Antibody variants against the UPF0102 protein SAMN04515680_1976

A tryptophan sits on a strand, with arginines close on either side, in the target site on UPF0102 protein SAMN04515680_1976 from Actinomycetes. The binder is an antibody Fv. Nothing here is measured: every structure and outcome is computed.

Target: MAEKDELGRRGEQVAAEWLHENGYTLIDRNWRCPSGELDLVLRHGTTLVFVEVKTRSSLTFGHPFEAITSRKAARLRRLAAAWCREREPGAVAVRIDAIAVTDAWSDRPVVEHLTGIA

Starting antibody: VH: EVQLVQSGAEVKKPGASVKVSCKASGYTFTLYPMHWVRQAPGQGLEWIGYINPADGTTTYRRKFQGRVTMTADTSTSTVYMELSSLRSEDTAVYYCARLGTTFTSFGYWGQGTLVTVSS VL: DVQVTQSPSSLSASVGDRVTITCRSSQSSDPGSTAGSISWYLHKPGKAPQLLIYETSKRASGVPDRFSGSGSGTDFTLTISSLQPEDFATYYCQQNKVKSSTFGQGTKVEIK

Numbering runs sequentially along each chain. Antibody residues are marked heavy or light, and all others belong to the target. Each variant is made from the parent sequence, the best design so far, and its substitutions carry forward only if it ranks higher.

1. Q: With leucines in place of light Thr34 (CDR-L1) and light Glu55 (CDR-L2), which is predicted to bind more tightly, variant or parent sequence? A: The parent. Its threonine rests against Trp31 and Arg32 and hydrogen-bonds to the Arg32 backbone, while its glutamate forms a salt bridge with Arg32. Leucine side chains offer neither hydrogen bonds nor charge, which may explain why the variant has no reliable pose.

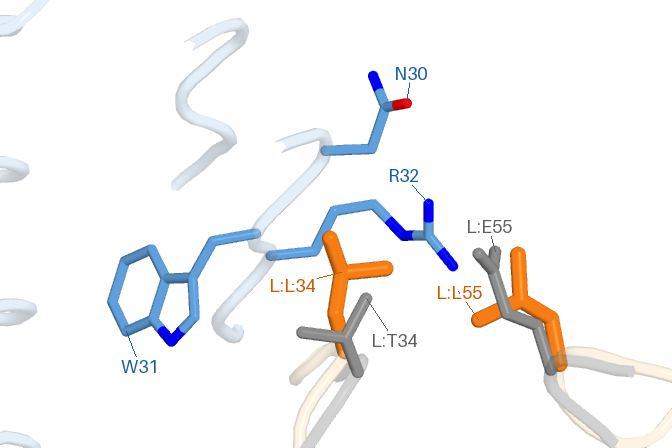
Leucines in place of light Thr34 and light Glu55 are overlaid on the parent's pose, with old side chains gray, new ones orange, and target Asn30, Trp31 and Arg32 blue. These views use one predicted model apiece and draw its polar contacts as dashes; the discussion ignores those that don't recur across predictions.

2. Q: If built, would a variant with aspartate in place of light Gly32 (CDR-L1) and valine in place of light Thr34 outbind the parent sequence? A: Probably not; it is predicted to fall short. The glycine's backbone hydrogen-bonds to Arg32 in the parent. The new contacts are uncertain, but aspartate may strain the loop, and valine mimics threonine's shape without its hydroxyl.

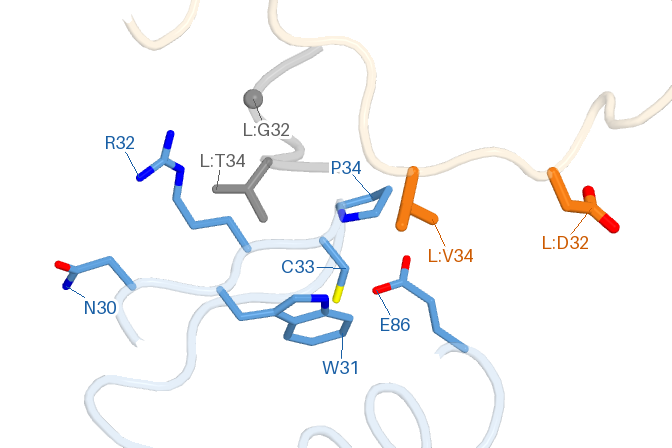
Light Asp32 and light Val34 are overlaid on the parent's pose near target Trp31, Arg32 and Pro34.

3. Q: Plainly, do prolines in place of light Asp30 (CDR-L1) and light Thr34 help or harm binding? A: They harm predicted binding. The aspartate lies against Pro34, and the threonine pairs backbone to backbone with Arg32. The variant cannot be placed confidently; proline, rigid and lacking an amide hydrogen, may disrupt that pairing.

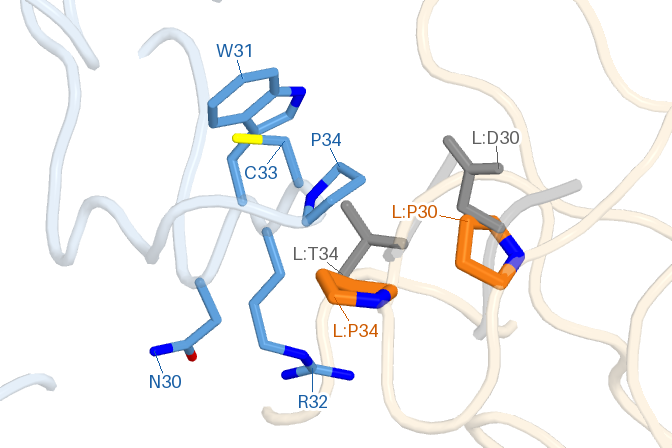
Light Pro30 and light Pro34 are overlaid on the parent's pose near target Trp31, Arg32 and Pro34.

4. Q: What do aspartate in place of light Gly32 and alanine in place of light Thr34 do to affinity? A: They lower predicted affinity. Both original residues hydrogen-bond to Arg32, and no dependable pose emerges without them. Alanine, like valine, lacks the hydroxyl, though the aspartate shared with variant 2 could also be responsible.

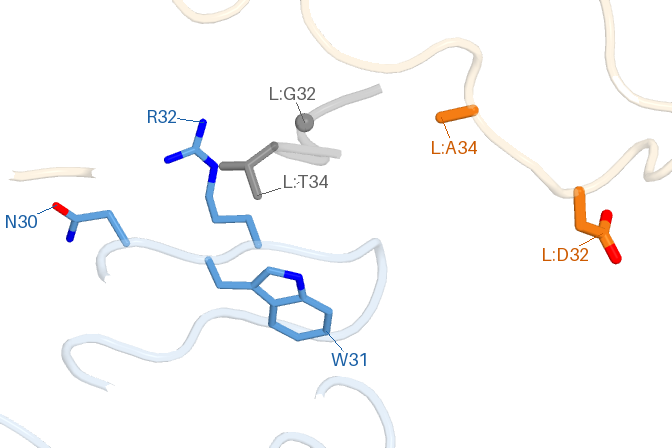
Light Asp32 and light Ala34 are overlaid on the parent's pose near target Asn30, Trp31 and Arg32.

5. Q: With isoleucine in place of heavy Thr28 (CDR-H1), tyrosine in place of heavy Thr101 (CDR-H3) and asparagine in place of light Lys58 (CDR-L2), does variant or parent sequence bind more tightly? A: The variant, by prediction. Tyrosine keeps threonine's backbone hydrogen bond to Arg29, lies against Arg9 and Arg29, and hydrogen-bonds to Glu12. A ring with a polar tip plausibly suits these arginines and their acidic neighbour. Isoleucine packs against Glu17, which threonine only grazes, and asparagine removes a positive charge near Arg32 while making no lasting contact. All three carry forward and share the credit.

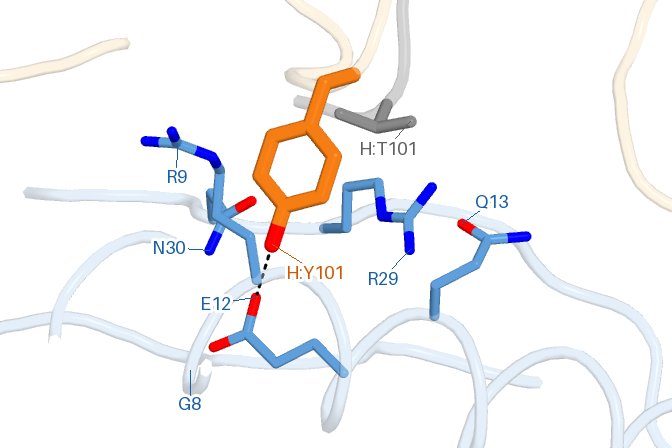
Tyrosine in place of heavy Thr101 appears with target Arg9, Glu12 and Arg29.

6. Q: Would a variant with leucine in place of heavy Ile28, alanine in place of heavy Tyr101 and methionine in place of light Ser33 (CDR-L1) beat the parent sequence? A: Probably not; predicted binding falls far short. In the parent, the isoleucine meets Glu17 and the serine skims Arg32, Cys33 and Pro34. The variant's pose is unresolved, but losing the tyrosine's reach to Arg9 and Glu12 probably contributes.

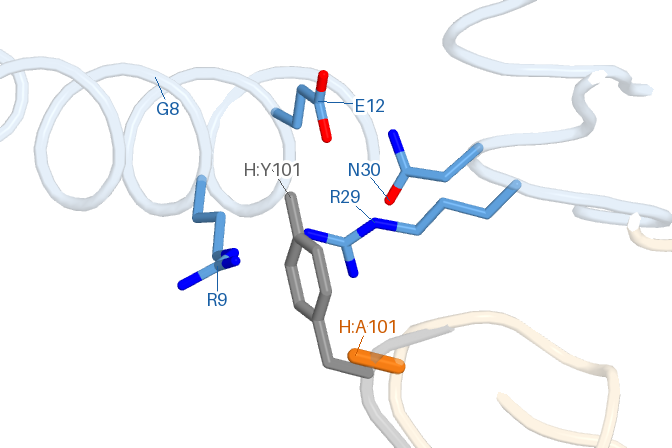
Alanine in place of heavy Tyr101 appears with target Arg9, Glu12 and Arg29.

7. Q: Do phenylalanine in place of heavy Leu31 (CDR-H1), leucine in place of heavy Thr102 and valine in place of heavy Phe103 (both CDR-H3) help or harm? A: They greatly harm predicted binding. Heavy Leu31 fits against His20 and Leu26, heavy Thr102 brushes Asn30, and heavy Phe103 covers the strand from Leu26 to Arg29. Without a trustworthy pose, one can only suspect that valine covers too little or that the new ring crowds His20.

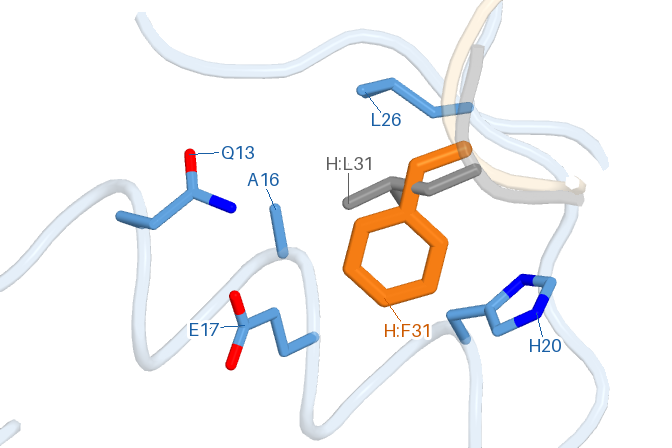
Heavy Phe31 is overlaid on the parent's pose near target Glu17, His20 and Leu26.

8. Q: What do threonine in place of heavy Tyr32 (CDR-H1) and arginine in place of light Glu55 do to affinity? A: They sharply lower computed affinity. The tyrosine hydrogen-bonds to Gln13 and Arg29, and the glutamate pairs with Arg32. The variant's placement is uncertain, but threonine is probably too short, and arginine may repel Arg32.

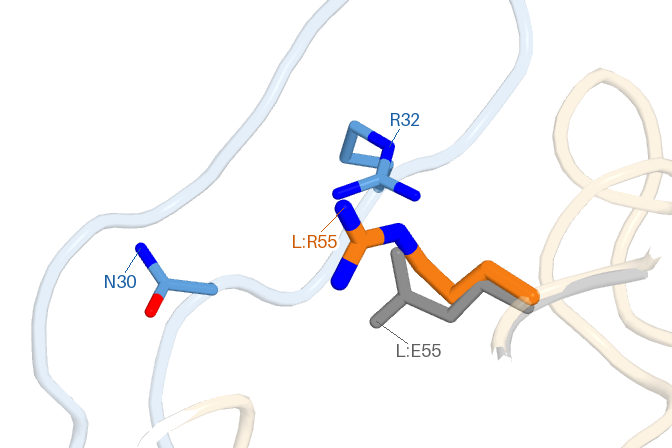
Light Arg55 is overlaid on the parent's pose near target Asn30 and Arg32.

9. Q: With phenylalanine in place of heavy Tyr101 and proline in place of light Thr34, which is predicted to bind more tightly? A: The parent sequence, by far. Phenylalanine lacks a hydroxyl for Glu12, and proline may disturb the backbone pairing with Arg32. No reliable pose emerges, and the two effects cannot be separated.

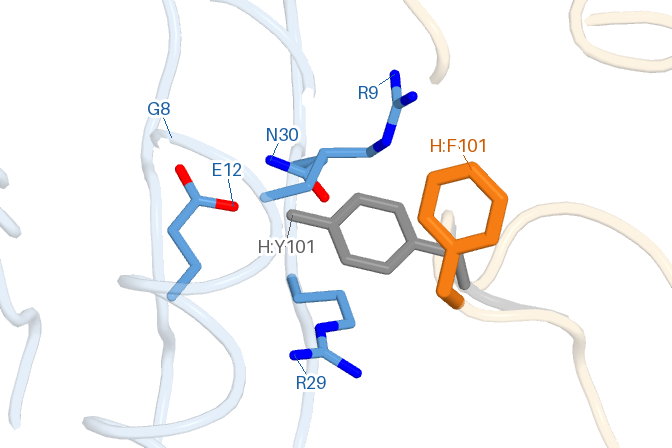
Heavy Phe101 is overlaid on the parent's pose near target Arg9, Glu12 and Arg29.

10. Q: If built, would a variant with glycine in place of heavy Asn52 (CDR-H2) and alanine in place of heavy Tyr101 beat the parent sequence? A: Probably not; it is expected to bind more weakly. The asparagine only grazes Thr25 and Leu26, and glycine makes no stable contact. Alanine reduces the tyrosine's interactions to a faint touch on Arg29, and heavy Tyr32 loses its hydrogen bond to that arginine. The missing ring seems the likelier cause.

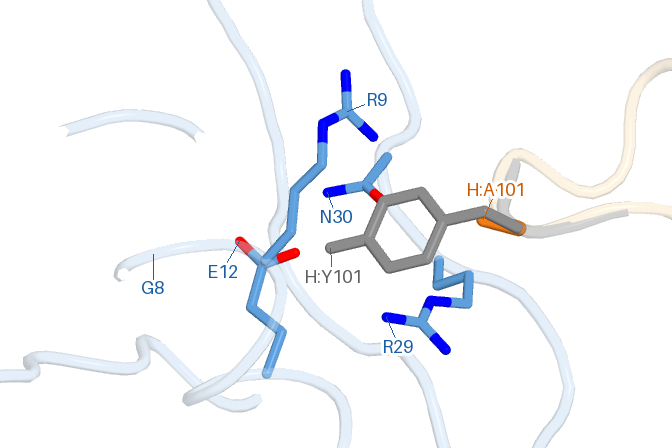
Alanine in place of heavy Tyr101 is shown beside target Arg9, Glu12 and Arg29.

11. Q: Do leucine in place of heavy Asn52, tyrosine in place of heavy Thr102 and glutamine in place of heavy Phe103 help or harm? A: They severely harm modelled binding. The asparagine and threonine hardly meet the target, whereas the phenylalanine lies along Leu26 to Arg29. The new contacts are unknown, but flexible, polar glutamine may replace that flat ring poorly, and the added tyrosine may crowd the loop.

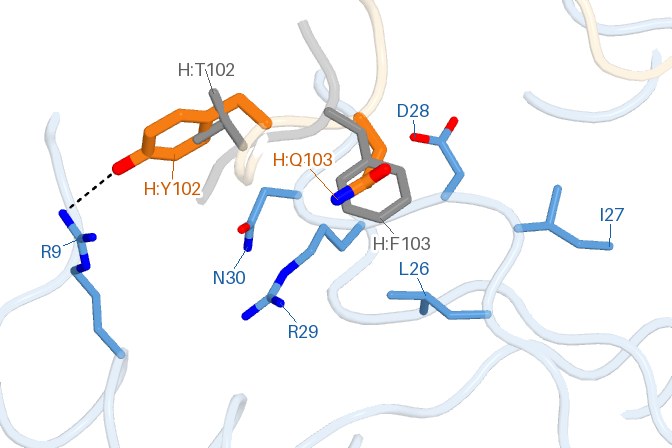
The substituted heavy Tyr102 and heavy Gln103 appear with target Leu26 through Asn30.

12. Q: What do glutamine in place of heavy Ala54 (CDR-H2) and lysine in place of light Asn58 do to affinity? A: They raise predicted affinity. Alanine scarcely reaches Thr25, while glutamine packs against His20 and Thr25 and hydrogen-bonds to Thr25 and the Tyr24 backbone. Elsewhere, heavy Tyr32 settles against Arg29, heavy Thr102 against Asn30, and heavy Tyr101 bonds to the Arg9 backbone. Lysine returns a positive charge near Arg32, so glutamine seems the likelier contributor. Both carry forward.

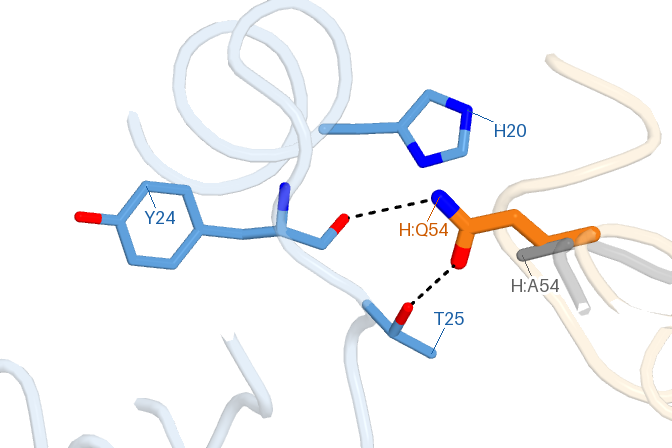
Glutamine in place of heavy Ala54 appears with target His20, Tyr24 and Thr25.

13. Q: With lysine in place of heavy Leu31 and glycine in place of light Ser33, which is predicted to bind more tightly? A: The parent sequence, by a wide margin. The leucine nestles against His20 and Leu26, where a charge may be unwelcome. The serine makes little contact, though glycine could loosen its loop. Neither idea can be checked without a dependable pose.

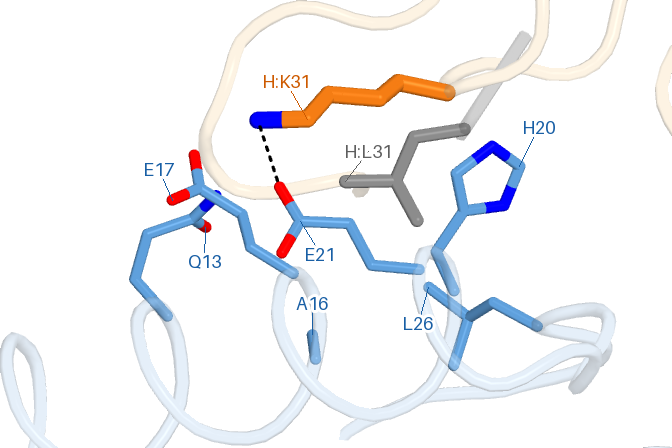
Lysine in place of heavy Leu31 appears with target Glu17, His20 and Leu26.

14. Q: Would a variant with leucine in place of heavy Tyr101 and asparagine in place of light Thr34 outbind the parent sequence? A: Probably not; it is predicted to fall far short. Asparagine keeps threonine's contacts and adds a hydrogen bond to the Asn30 backbone. The light chain also gains contacts with Trp31, Glu86 and Arg87 but loses packing against Pro34. Leucine merely brushes Arg29 and Asn30, and heavy Tyr32 and heavy Thr102 stop packing there. The heavy-chain losses appear to outweigh the gains.

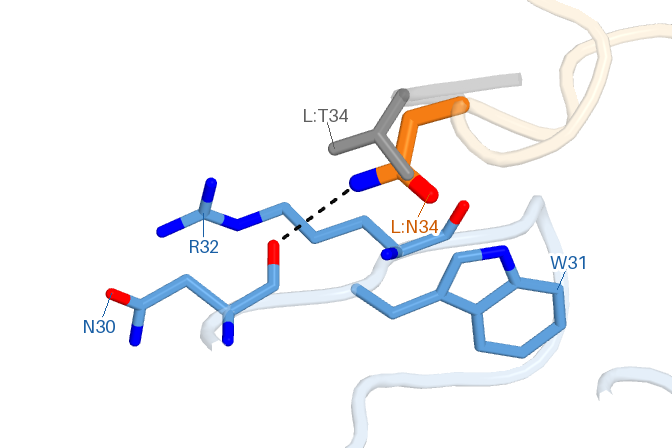
Asparagine in place of light Thr34 appears with target Asn30, Trp31 and Arg32.

15. Q: Do threonine in place of heavy Gln54 and glutamine in place of light Glu55 help or harm? A: They harm predicted binding. The shorter threonine loses the hydrogen bonds to Tyr24 and Thr25. At Arg32, the salt bridge becomes a hydrogen bond and light Gly32 lets go. Packing against Asn30 passes from heavy Thr102 to heavy Tyr101. Lost reach, lost charge or both could explain the decline.

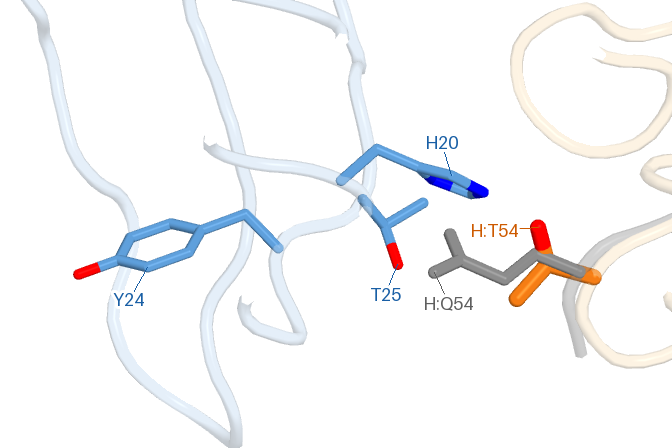
Threonine in place of heavy Gln54 appears with target His20, Tyr24 and Thr25.

16. Q: What do glutamine in place of heavy Asp55 (CDR-H2) and tyrosine in place of light Val98 (CDR-L3) do to affinity? A: They raise computed affinity. Glutamine gives up a salt bridge with Arg43 and only skims Thr25. Valine meets Glu86 and Arg87, while tyrosine rests on Arg87 alone. A ring may suit that arginine, but the contacts do not explain the gain. Both substitutions carry forward.

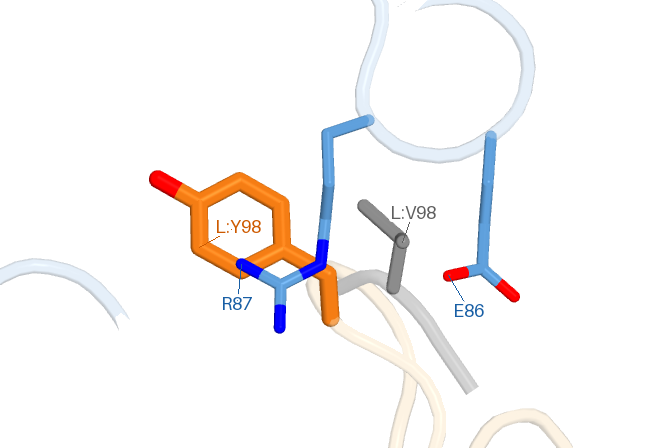
Tyrosine in place of light Val98 appears with target Glu86 and Arg87.

17. Q: With isoleucine in place of light Thr34 and asparagine in place of light Lys58, which is predicted to bind more tightly? A: The parent sequence, by far. Asparagine removes a like charge near Arg32, but isoleucine lacks threonine's hydroxyl for that residue's backbone. The variant cannot be placed reliably. Since variant 5 tolerates the same asparagine, suspicion falls on isoleucine.

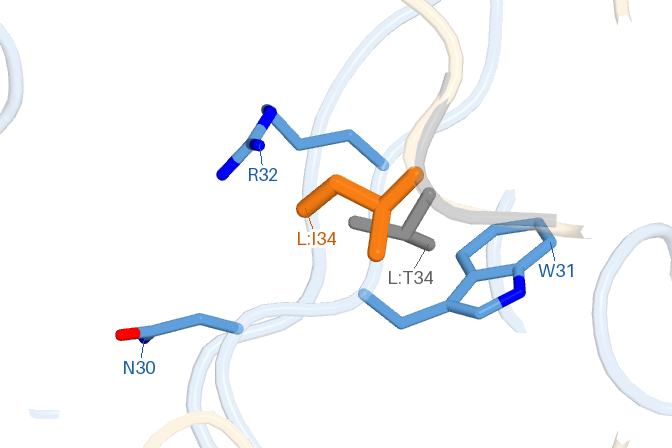
Light Ile34 is overlaid on the parent's pose near target Asn30, Trp31 and Arg32.

Variant 16 is the best overall, with a confidently modelled interface and far better predicted binding than the start. It differs from the start by heavy Ile28, Gln54, Gln55 and Tyr101, and light Tyr98.

Final antibody: VH: EVQLVQSGAEVKKPGASVKVSCKASGYIFTLYPMHWVRQAPGQGLEWIGYINPQQGTTTYRRKFQGRVTMTADTSTSTVYMELSSLRSEDTAVYYCARLGYTFTSFGYWGQGTLVTVSS VL: DVQVTQSPSSLSASVGDRVTITCRSSQSSDPGSTAGSISWYLHKPGKAPQLLIYETSKRASGVPDRFSGSGSGTDFTLTISSLQPEDFATYYCQQNKYKSSTFGQGTKVEIK

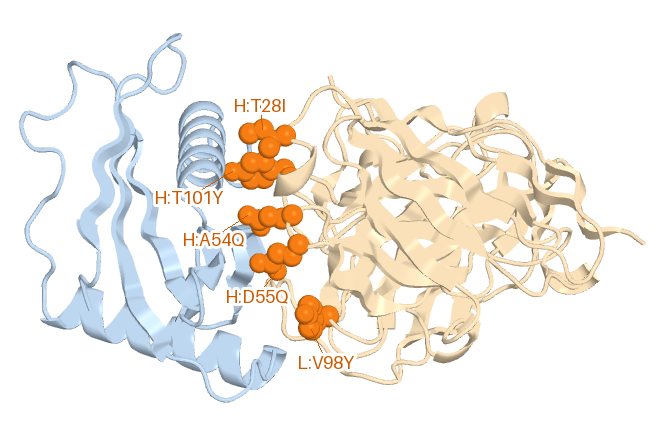
The final complex shows the target in pale blue and the antibody in pale orange, with side chains that differ from the start as orange spheres.

In the heavy chain, the predictions favor aromatic side chains around target Arg29: tyrosine at 101 reaching Arg9 and Glu12, tyrosine at 32 reaching Gln13, and phenylalanine at 103 along the strand. Near target His20, they favor a nonpolar leucine at heavy 31 and a long, polar glutamine at heavy 54. Heavy Ile28, heavy Gln55 and light Tyr98 accompany gains, though no substitution is tested alone.

In the light chain, they favor holding target Arg32 with glycine at 32, threonine at 34 and a negative charge at 55. They argue against replacing light Thr34, neutralizing or reversing light Glu55, putting a ring or charge at heavy 31, and removing the heavy-chain rings around target Arg29.